Researcher: Which surface of this four-helix bundle protein, from the Patescibacteria group, does the nanobody cover? These are the starting sequences, numbered sequentially along each chain rather than by an antibody scheme.

Target: MKKIFRFREWPVYQEALNFRNWVIENIVPLIPEEERYELTSQLKRALNSIILNIAEGAYRISDKDFAHFLNNSVTSLNEAVACFDICLKDKYINKNLHAEAITLSNNLAKQLIAFHKSLMR

Starting design: QVQLQESGGGVVGPGGSLRLACAFSGRTDNIVYIAWFRQTPGEERDFVAAILWVFDVTSYGDFVEGRFTITRDNAKNTVNLQMNFLKPEDTADYYCAALAKVRRGRLYYYWGQGTQVTVSS

Backbone model:
């Protein structure tokens, strides 16, 4: 019997999950408690949105709809990157950790964009 | 539809190398990516590596840790997995799979037969 939720096996989905886990483990603990309902909340929402948009796009009737949800994932990733920039500016994270976060963000963005372009061919 | 055949599996000692090949034929204009997965008996499949057809963007499972490299050889119609610094925990059946657009809004996996990799001293 074939599994119903096959999107869970997609490399981009797994990469998005790993990206979120890395940020939760390495960035979020360094954000001050006073940010709990502001920056921290916004970052976590953005991270979740990357993943949830991949899942929502899965098995859409049209390739255009699916591609739209992948574009939403890219938009949410941009929001996470902005959160990392704020963390650097406010000195919650150092320059090296910020660079690592940007590198991981770029890798995930490339996968989302390539997948999106594959659907629009 | 695309057809896939793996080769290159075998027995190797710890620290050794193997090169798996996935020969692809048939329809390829609808491929989103070709990927390698691995499975041990009684376990779910683990994502190993993928190469997206657009831009040849690569992705790797976390456990790979830079030890494996996925490449596409268009002259030979293969997607290859170079596996270096092999460990006993890399022992598994390795499967090549293609994620393809079957028709509008439908993505489907096509699987090879698998090739066994055994890492033992």
């Amino acid at each position: 019997m074939k599994k119903i939720f096959r999107f869970r096996e997609w490399p981009v989905y797994q990469e998005a999950l790993n990206f979120r886990n890395w940020v939760i483990e390495n960035i979020v603990p360094l954000i001050p408690e006073e940010e709990r309902y502001e920056l921290t909340s916004q970052l976590k929402r953005a991270l979740n949105s990357i993943i949830l948009n991949i899942a929502e796009g899965a098995y859409r009737i049209s390739d255009k709809d699916f591609a739209h949800f992948l574009n939403n994932s890219v938009t949410s990733l941009n929001e996470a990157v902005a959160c990392f920039d704020i963390c650097l500016k406010d000195k919650y994270i150092n320059k090296n950790l910020h660079a690592e976060a940007i590198t991981l963000s770029n890798n995930l963005a490339k996968q989302l964009i390539a997948f999106h372009k594959s659907l629009m061919r | 539809q695309v057809q896939l055949q793996e080769s290159g599996g075998g027995v190797v000692g710890p620290g050794g190398s193997l090169r798996l090949a996935c020969a692809f034929s048939g329809r390829t204009d609808n491929i989103v990516y070709i990927a390698w997965f691995r499975q041990t008996p009684g376990e779910e499949r683990d994502f190993v590596a993928a190469i997206l057809w657009v831009f040849d963007v690569t992705s790797y499972g976390d456990f790979v840790e830079g030890r494996f490299t996925i490449t596409r050889d268009n002259a030979k119609n293969t997607v290859n997995l170079q596996m270096n610094f092999l460990k006993p925990e890399d022992t598994a059946d390795y499967y090549c799979a293609a994620l393809a657009k079957v028709r509008r809004g439908r993505l489907y996996y096509y699987w090879g037969q698998g090739t066994q990799v055994t890492v033992s001293s």

Modeller: It covers a face built from the target's first and last helices, plus the loop near D63. The middle is greasy: W10, P11, F66, A114, F115 and L119. Around it lie charged and polar residues, including K3, R6, E9, E15, D63, Q111 and K117. On the binder, L52, L99 and L107 sit over the greasy middle, S59 hydrogen-bonds to E15, K101 forms a salt bridge with D63, and E44 forms one with K3. Every structure and every binding outcome here is computed, not measured.

Researcher: Start with V32→K/L52→G/V57→I. In the starting design, V32 packs against the target's F115 and S118, L52 against A114 and F115, and V57 against K110 and Q111. Is this triple swap expected to be affinity-enhancing or affinity-reducing?

Modeller: Expected to be reducing, so the starting design remains the incumbent. The model gives no reliable placement for the new side chains. A likely reason is that K32 brings charge to a greasy patch while G52 gives up its side chain, but the three swaps can't be separated.

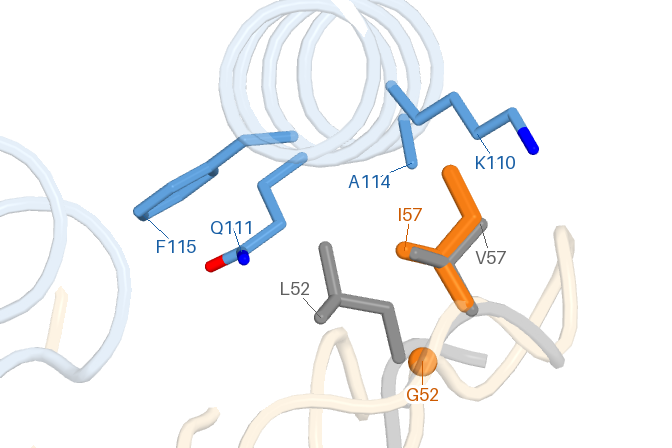
V57→I and L52→G near the target's K110, Q111, A114 and F115, with old side chains gray, new ones orange and the target's residues blue, the variant laid onto the earlier design's pose. Here and below, any dashes link polar atoms that lie close in one sampled model; the text counts only contacts that most of the models share.

Researcher: Next, S59→Q/L107→Q. S59 hydrogen-bonds to the target's E15, and L107 packs among W10, F66, F115 and L119. Hypothetically, would this make the binder worse at binding the target or better?

Modeller: Worse, by prediction, and the incumbent stands. Again the new contacts can't be read with confidence. Polar Q107 probably suits those greasy neighbours poorly, though the share due to Q59 is unknown.

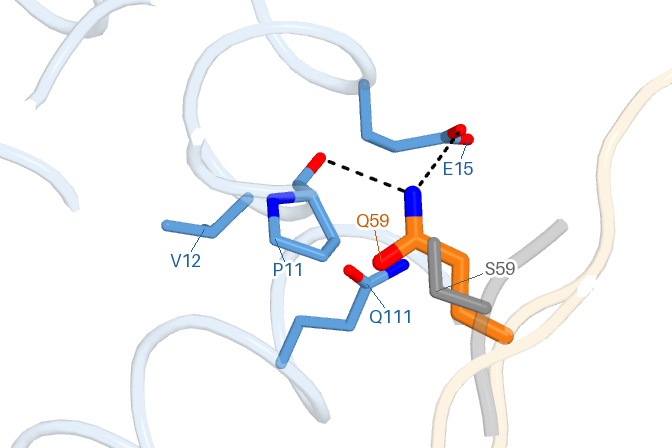
S59→Q near the target's P11, V12, E15 and Q111.

Researcher: Now a single swap, V54→N. V54 lies against the target's K117 and S118. Does it improve complementarity at the interface with the target?

Modeller: Yes, predicted binding improves, and this design becomes the incumbent. N54 itself holds no lasting contact with the target. Elsewhere, Y33 gains a hydrogen bond to Q111, while I31 loses its backbone hydrogen bond to R121 and L52 loses F115. Those mixed changes don't explain the gain; perhaps a polar side chain is simply more at ease beside a lysine and a serine.

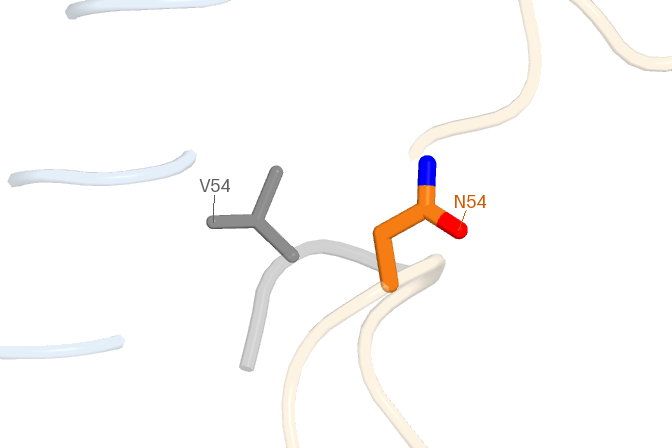
V54→N, with the old binder laid onto the new pose and no target residue close enough to be drawn.

Researcher: Then S59→N/R104→H. S59 still has its hydrogen bond to E15, and R104 packs against D63. Is this pair expected to be affinity-enhancing or affinity-reducing?

Modeller: Expected to be strongly reducing, so the incumbent stays. Neither new side chain has a trustworthy position. N59 is bulkier than serine and may fit less well beside E15, but H104 changes too, so the blame can't be assigned.

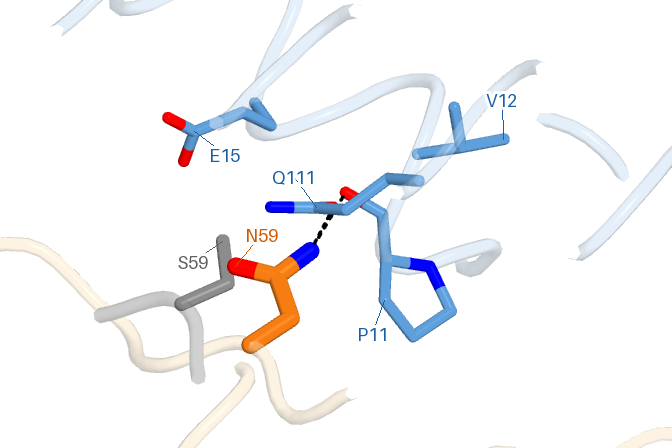
S59→N near the target's P11, V12, E15 and Q111.

Researcher: What about T58→I/G105→S? The backbone of T58 hydrogen-bonds to the target's N107, and the backbone of G105 to D63. Hypothetically, would this make the binder better or worse at binding?

Modeller: Better, by prediction, and it is the new incumbent. S105 keeps the backbone bond to D63, and its side chain adds hydrogen bonds to D63 and to the backbone of R60, I61, S62 and D63. The backbone of I58 now bonds to Q111 instead. The added hydroxyl at 105 is a plausible source of the gain, though I58 arrives with it.

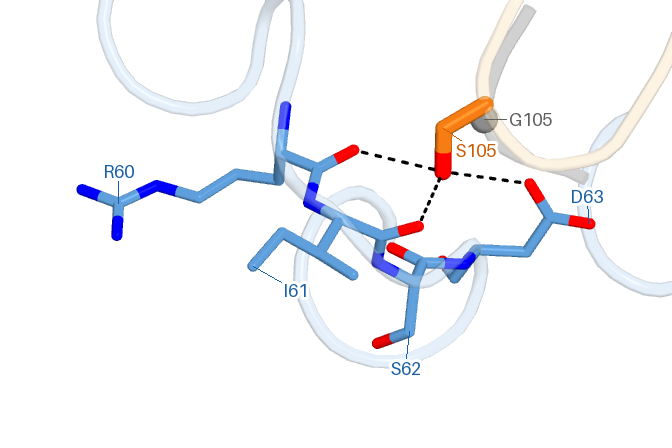
G105→S near the target's R60, I61, S62 and D63.

Researcher: Consider D29→Q/L99→Y/Y109→R. In the incumbent, D29 has no lasting contact, L99 packs on the target's W10, and the side chain of Y109 packs on E9 and hydrogen-bonds to its backbone. Does this improve complementarity at the interface?

Modeller: No, predicted binding worsens by a large margin, and the incumbent is kept. Yet the model shows new contacts: Y99 reaches E9, W10 and P11, and R109 forms a salt bridge with E9. R109 also sits near K3, a like charge that may cost something. Meanwhile E44 loses its salt bridge with R8, and F37 loses E9.

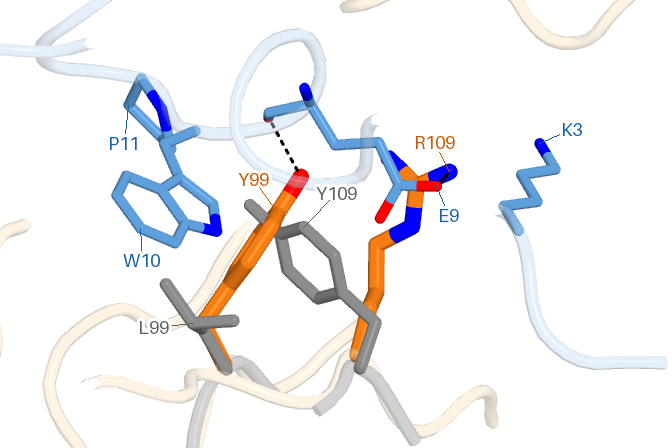
Y109→R and L99→Y near the target's K3, E9, W10 and P11.

Researcher: And L99→R/S105→G/Y108→G? L99 packs on W10, S105 hydrogen-bonds along the stretch from R60 to D63, and Y108 packs on R6. Is this expected to be affinity-enhancing or affinity-reducing?

Modeller: Expected to be strongly reducing; the incumbent is unchanged. The new contacts are too uncertain to describe. The triple puts a charge where a greasy side chain met W10 and removes two side chains that touched the target, which may be why it fails, with no way to rank the three.

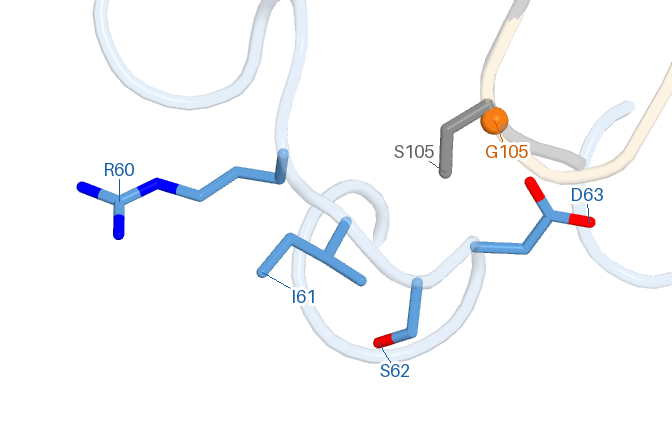
S105→G near the target's R60, I61, S62 and D63, the variant laid onto the earlier design's pose.

Researcher: Next, Y33→L/L52→Y/A100→V. Y33 packs on P11 and F115 and hydrogen-bonds to Q111 and the backbone of V12. L52 packs on A114 and F115, and A100 touches nothing lasting. Hypothetically, would this make the binder worse or better?

Modeller: Better, by prediction, and this becomes the incumbent. L33 keeps only P11, but Y52 packs on Q111, A114 and F115 and hydrogen-bonds to Q111. V100 still has no lasting contact. Tyrosine at 52 offers both an aromatic face and a polar group, which suits this mixed patch, though the three swaps come together.

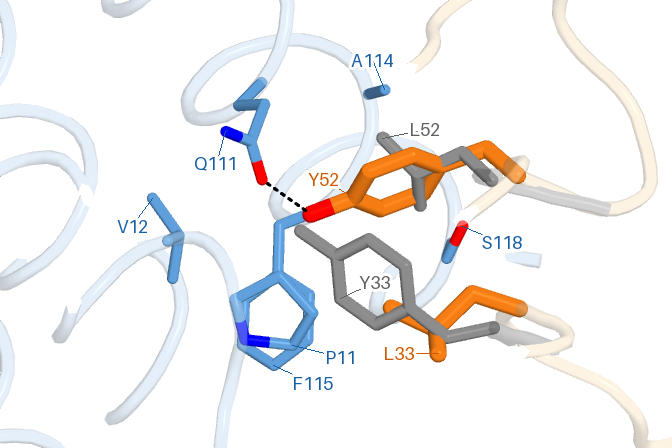
L52→Y and Y33→L near the target's P11, V12, Q111, A114, F115 and S118.

Researcher: Now L33→Y/Y52→L/S105→G, which restores three earlier residues. L33 packs on P11, Y52 holds Q111, A114 and F115, and S105 keeps a backbone hydrogen bond to D63. Does it improve complementarity with the target?

Modeller: No, predicted binding worsens, and the incumbent stands. Y33 regains F115 and the backbone of V12, and G105 keeps its bond to D63. But L52 is left with A114 alone, and S59 loses its hydrogen bonds to E15 and Q111. Losing the polar reach of Y52 may matter most, but this combination can't prove it.

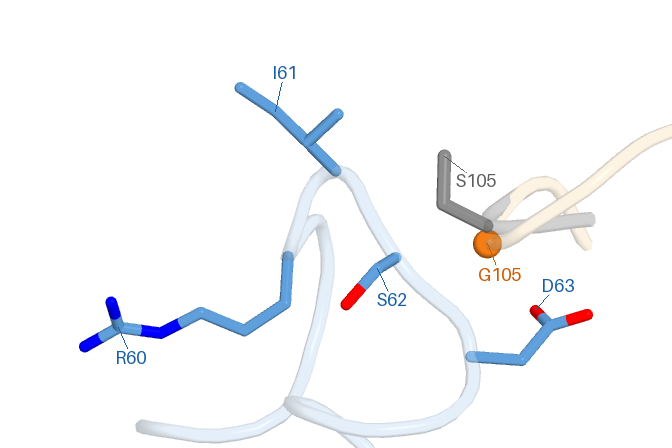
S105→G near the target's R60, I61, S62 and D63.

Researcher: Take A50→G/L107→V/Y109→N. A50 packs on P11, L107 on W10, F66 and F115, and Y109 on E9, with a side-chain hydrogen bond to E9's backbone. Is this expected to be affinity-enhancing or affinity-reducing?

Modeller: Expected to be reducing, so the incumbent remains. G50 loses P11, V107 no longer reaches F66, and N109 only grazes E9 and W10. All three new side chains are smaller, so the simplest inference is lost packing, shared in unknown proportions.

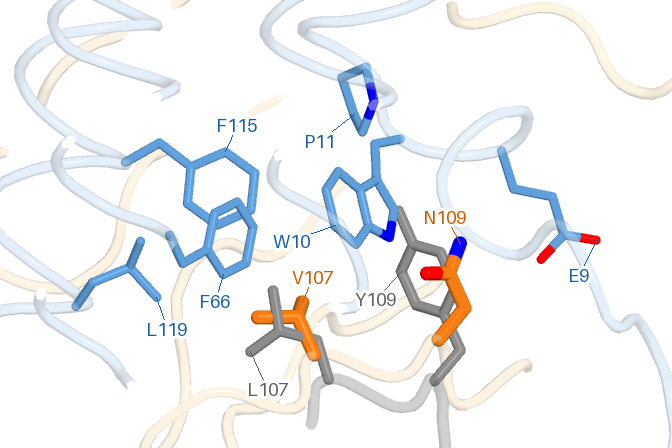
L107→V and Y109→N near the target's E9, W10, P11, F66, F115 and L119.

Researcher: Then D29→Q/Y109→R, this time with L99 intact. The backbone of D29 bonds to R121, and Y109 holds E9 as before. Hypothetically, would this make the binder better or worse?

Modeller: Much worse, by prediction; the incumbent is unchanged. No dependable contacts emerge. The loss therefore doesn't require a change at L99. R109 would bring positive charge to a region that already holds the target's K3 and R6, a possible reason, but Q29 is not cleared.

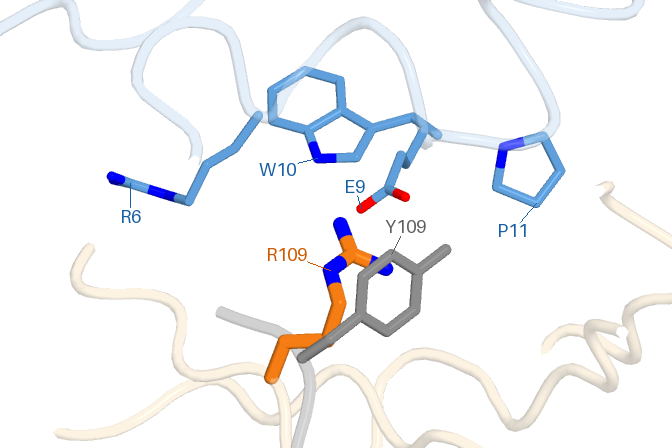
Y109→R near the target's R6, E9, W10 and P11, the variant laid onto the earlier design's pose.

Researcher: What of L33→V/F55→Y/R104→P? L33 packs on P11, F55 on A114 and K117, and R104 only brushes D63. Does this improve complementarity at the interface?

Modeller: Yes, predicted binding improves, making this the incumbent. V33 still packs on P11, and Y55 still packs on A114 and K117. P104 lies at the edge of I61 and D63, while R106 gains a side-chain hydrogen bond to the backbone of Y59. The direct contacts barely change, so they don't show which swap helps.

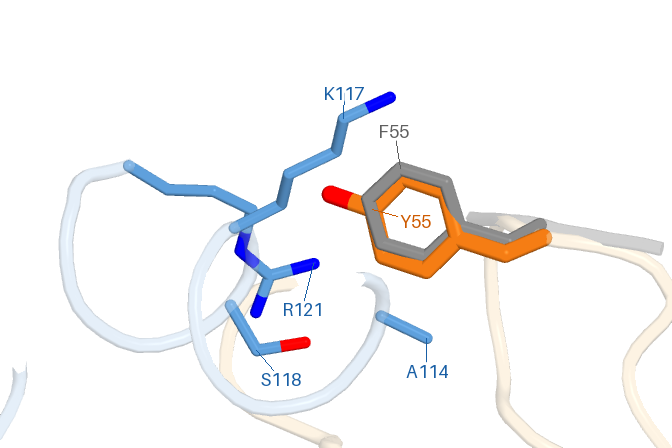
F55→Y near the target's A114, K117, S118 and R121.

Researcher: Next is Y52→L/D56→G/S105→G. Y52 packs on Q111, A114 and F115 and hydrogen-bonds to Q111 and the backbone of V12. D56 has no lasting contact, and S105 packs on S62 and bonds to D63 and the backbone of R60. Enhancing or reducing?

Modeller: Expected to be strongly reducing, and the incumbent stays. The new contacts can't be trusted. L52 and G105 both lack the hydroxyl of the residue they replace, which fits the loss, but G56 may contribute.

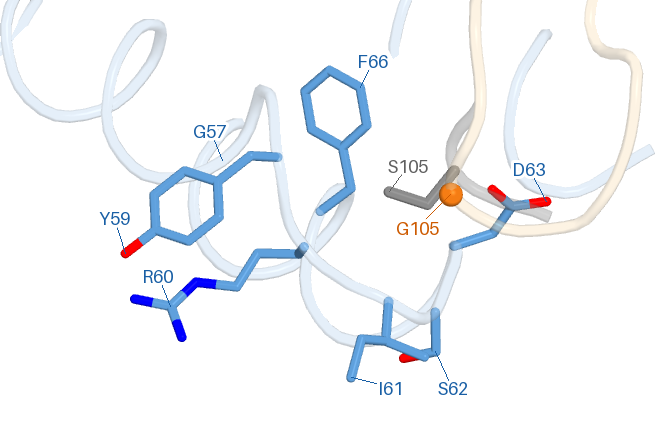
S105→G near the target's G57, Y59, R60, I61, S62, D63 and F66.

Researcher: Y52→K, then, alone, with the same contacts at stake. Hypothetically, would it make the binder worse or better?

Modeller: Much worse, by prediction, and the incumbent holds. No firm position appears for K52, but here the loss belongs to one swap. Lysine has no aromatic ring to lay against A114 and F115, and its charge likely sits badly there.

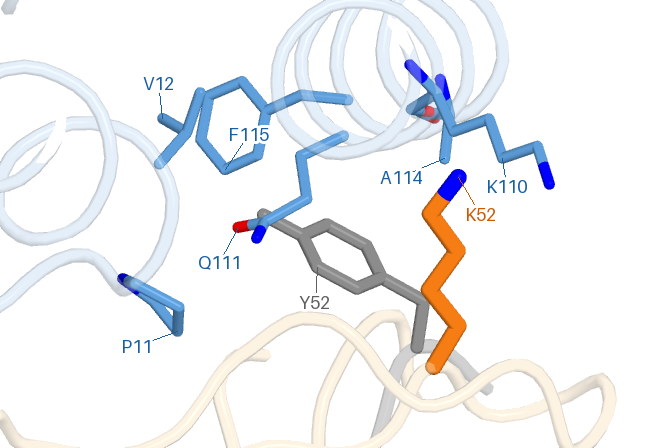
Y52→K near the target's P11, V12, K110, Q111, A114 and F115, the variant laid onto the earlier design's pose.

Researcher: And R106→W/L107→V/Y109→N? R106 packs on Y59 and hydrogen-bonds to the backbone of Y59 and R60, L107 packs on F115, and Y109 holds E9. Does this improve complementarity with the target?

Modeller: No, predicted binding worsens by a large margin, so the incumbent is kept. W106 takes over much of the greasy middle, touching W10, F66, F115 and L119. V107 shifts to R6, and N109 hardly meets the target. The large tryptophan may displace the loop's earlier contacts, but the three swaps remain entangled.

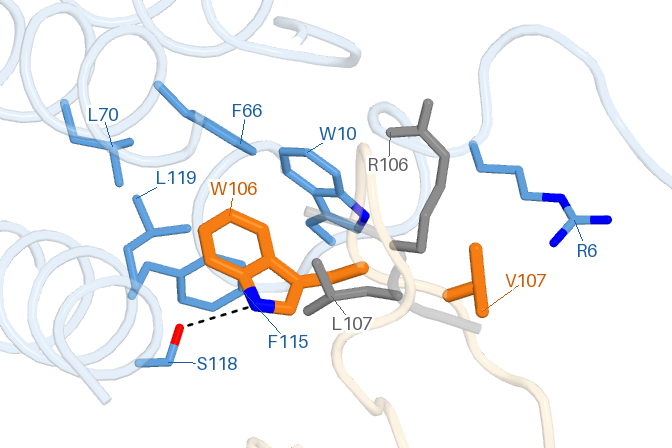
R106→W and L107→V near the target's R6, W10, F66, L70, F115, S118 and L119, the old binder laid onto the new pose.

Researcher: Which design is best overall, then?

Modeller: The one carrying V33, Y52, N54, Y55, I58, V100, P104 and S105. It is predicted to bind far better than the start, with moderate confidence in its interface.

Final design: QVQLQESGGGVVGPGGSLRLACAFSGRTDNIVVIAWFRQTPGEERDFVAAIYWNYDVISYGDFVEGRFTITRDNAKNTVNLQMNFLKPEDTADYYCAALVKVRPSRLYYYWGQGTQVTVSS

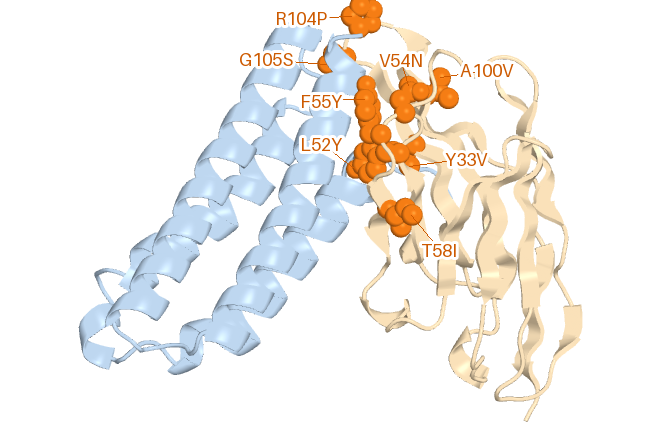
The whole final complex, with the target pale blue, the binder pale orange and the side chains that differ from the start as orange spheres.

Researcher: What does this target want from a binder?

Modeller: The predictions favor an aromatic side chain with a polar tip at 52, over Q111, A114 and F115. Lysine there is strongly disfavored on its own, and glycine or leucine appears only in losing combinations. They favor asparagine at 54, the one gain from a single swap.

The other lessons are less certain, because the edits came together. Serine at 105 suits the loop from R60 to D63, and each return to glycine accompanies a loss. Small serine at 59 suits E15; glutamine and asparagine both coincide with losses. Leucine at 99 and 107 suits the greasy ground around W10 and F115, and tyrosine at 109 suits E9. Position 33 is more tolerant, since tyrosine, leucine and valine all pack on P11.

What to avoid is charge over the greasy middle, extra positive charge near K3 and R6, and shrinking side chains that fill space. New contacts alone are no guide: R109 and W106 both gain some in designs predicted to be far worse.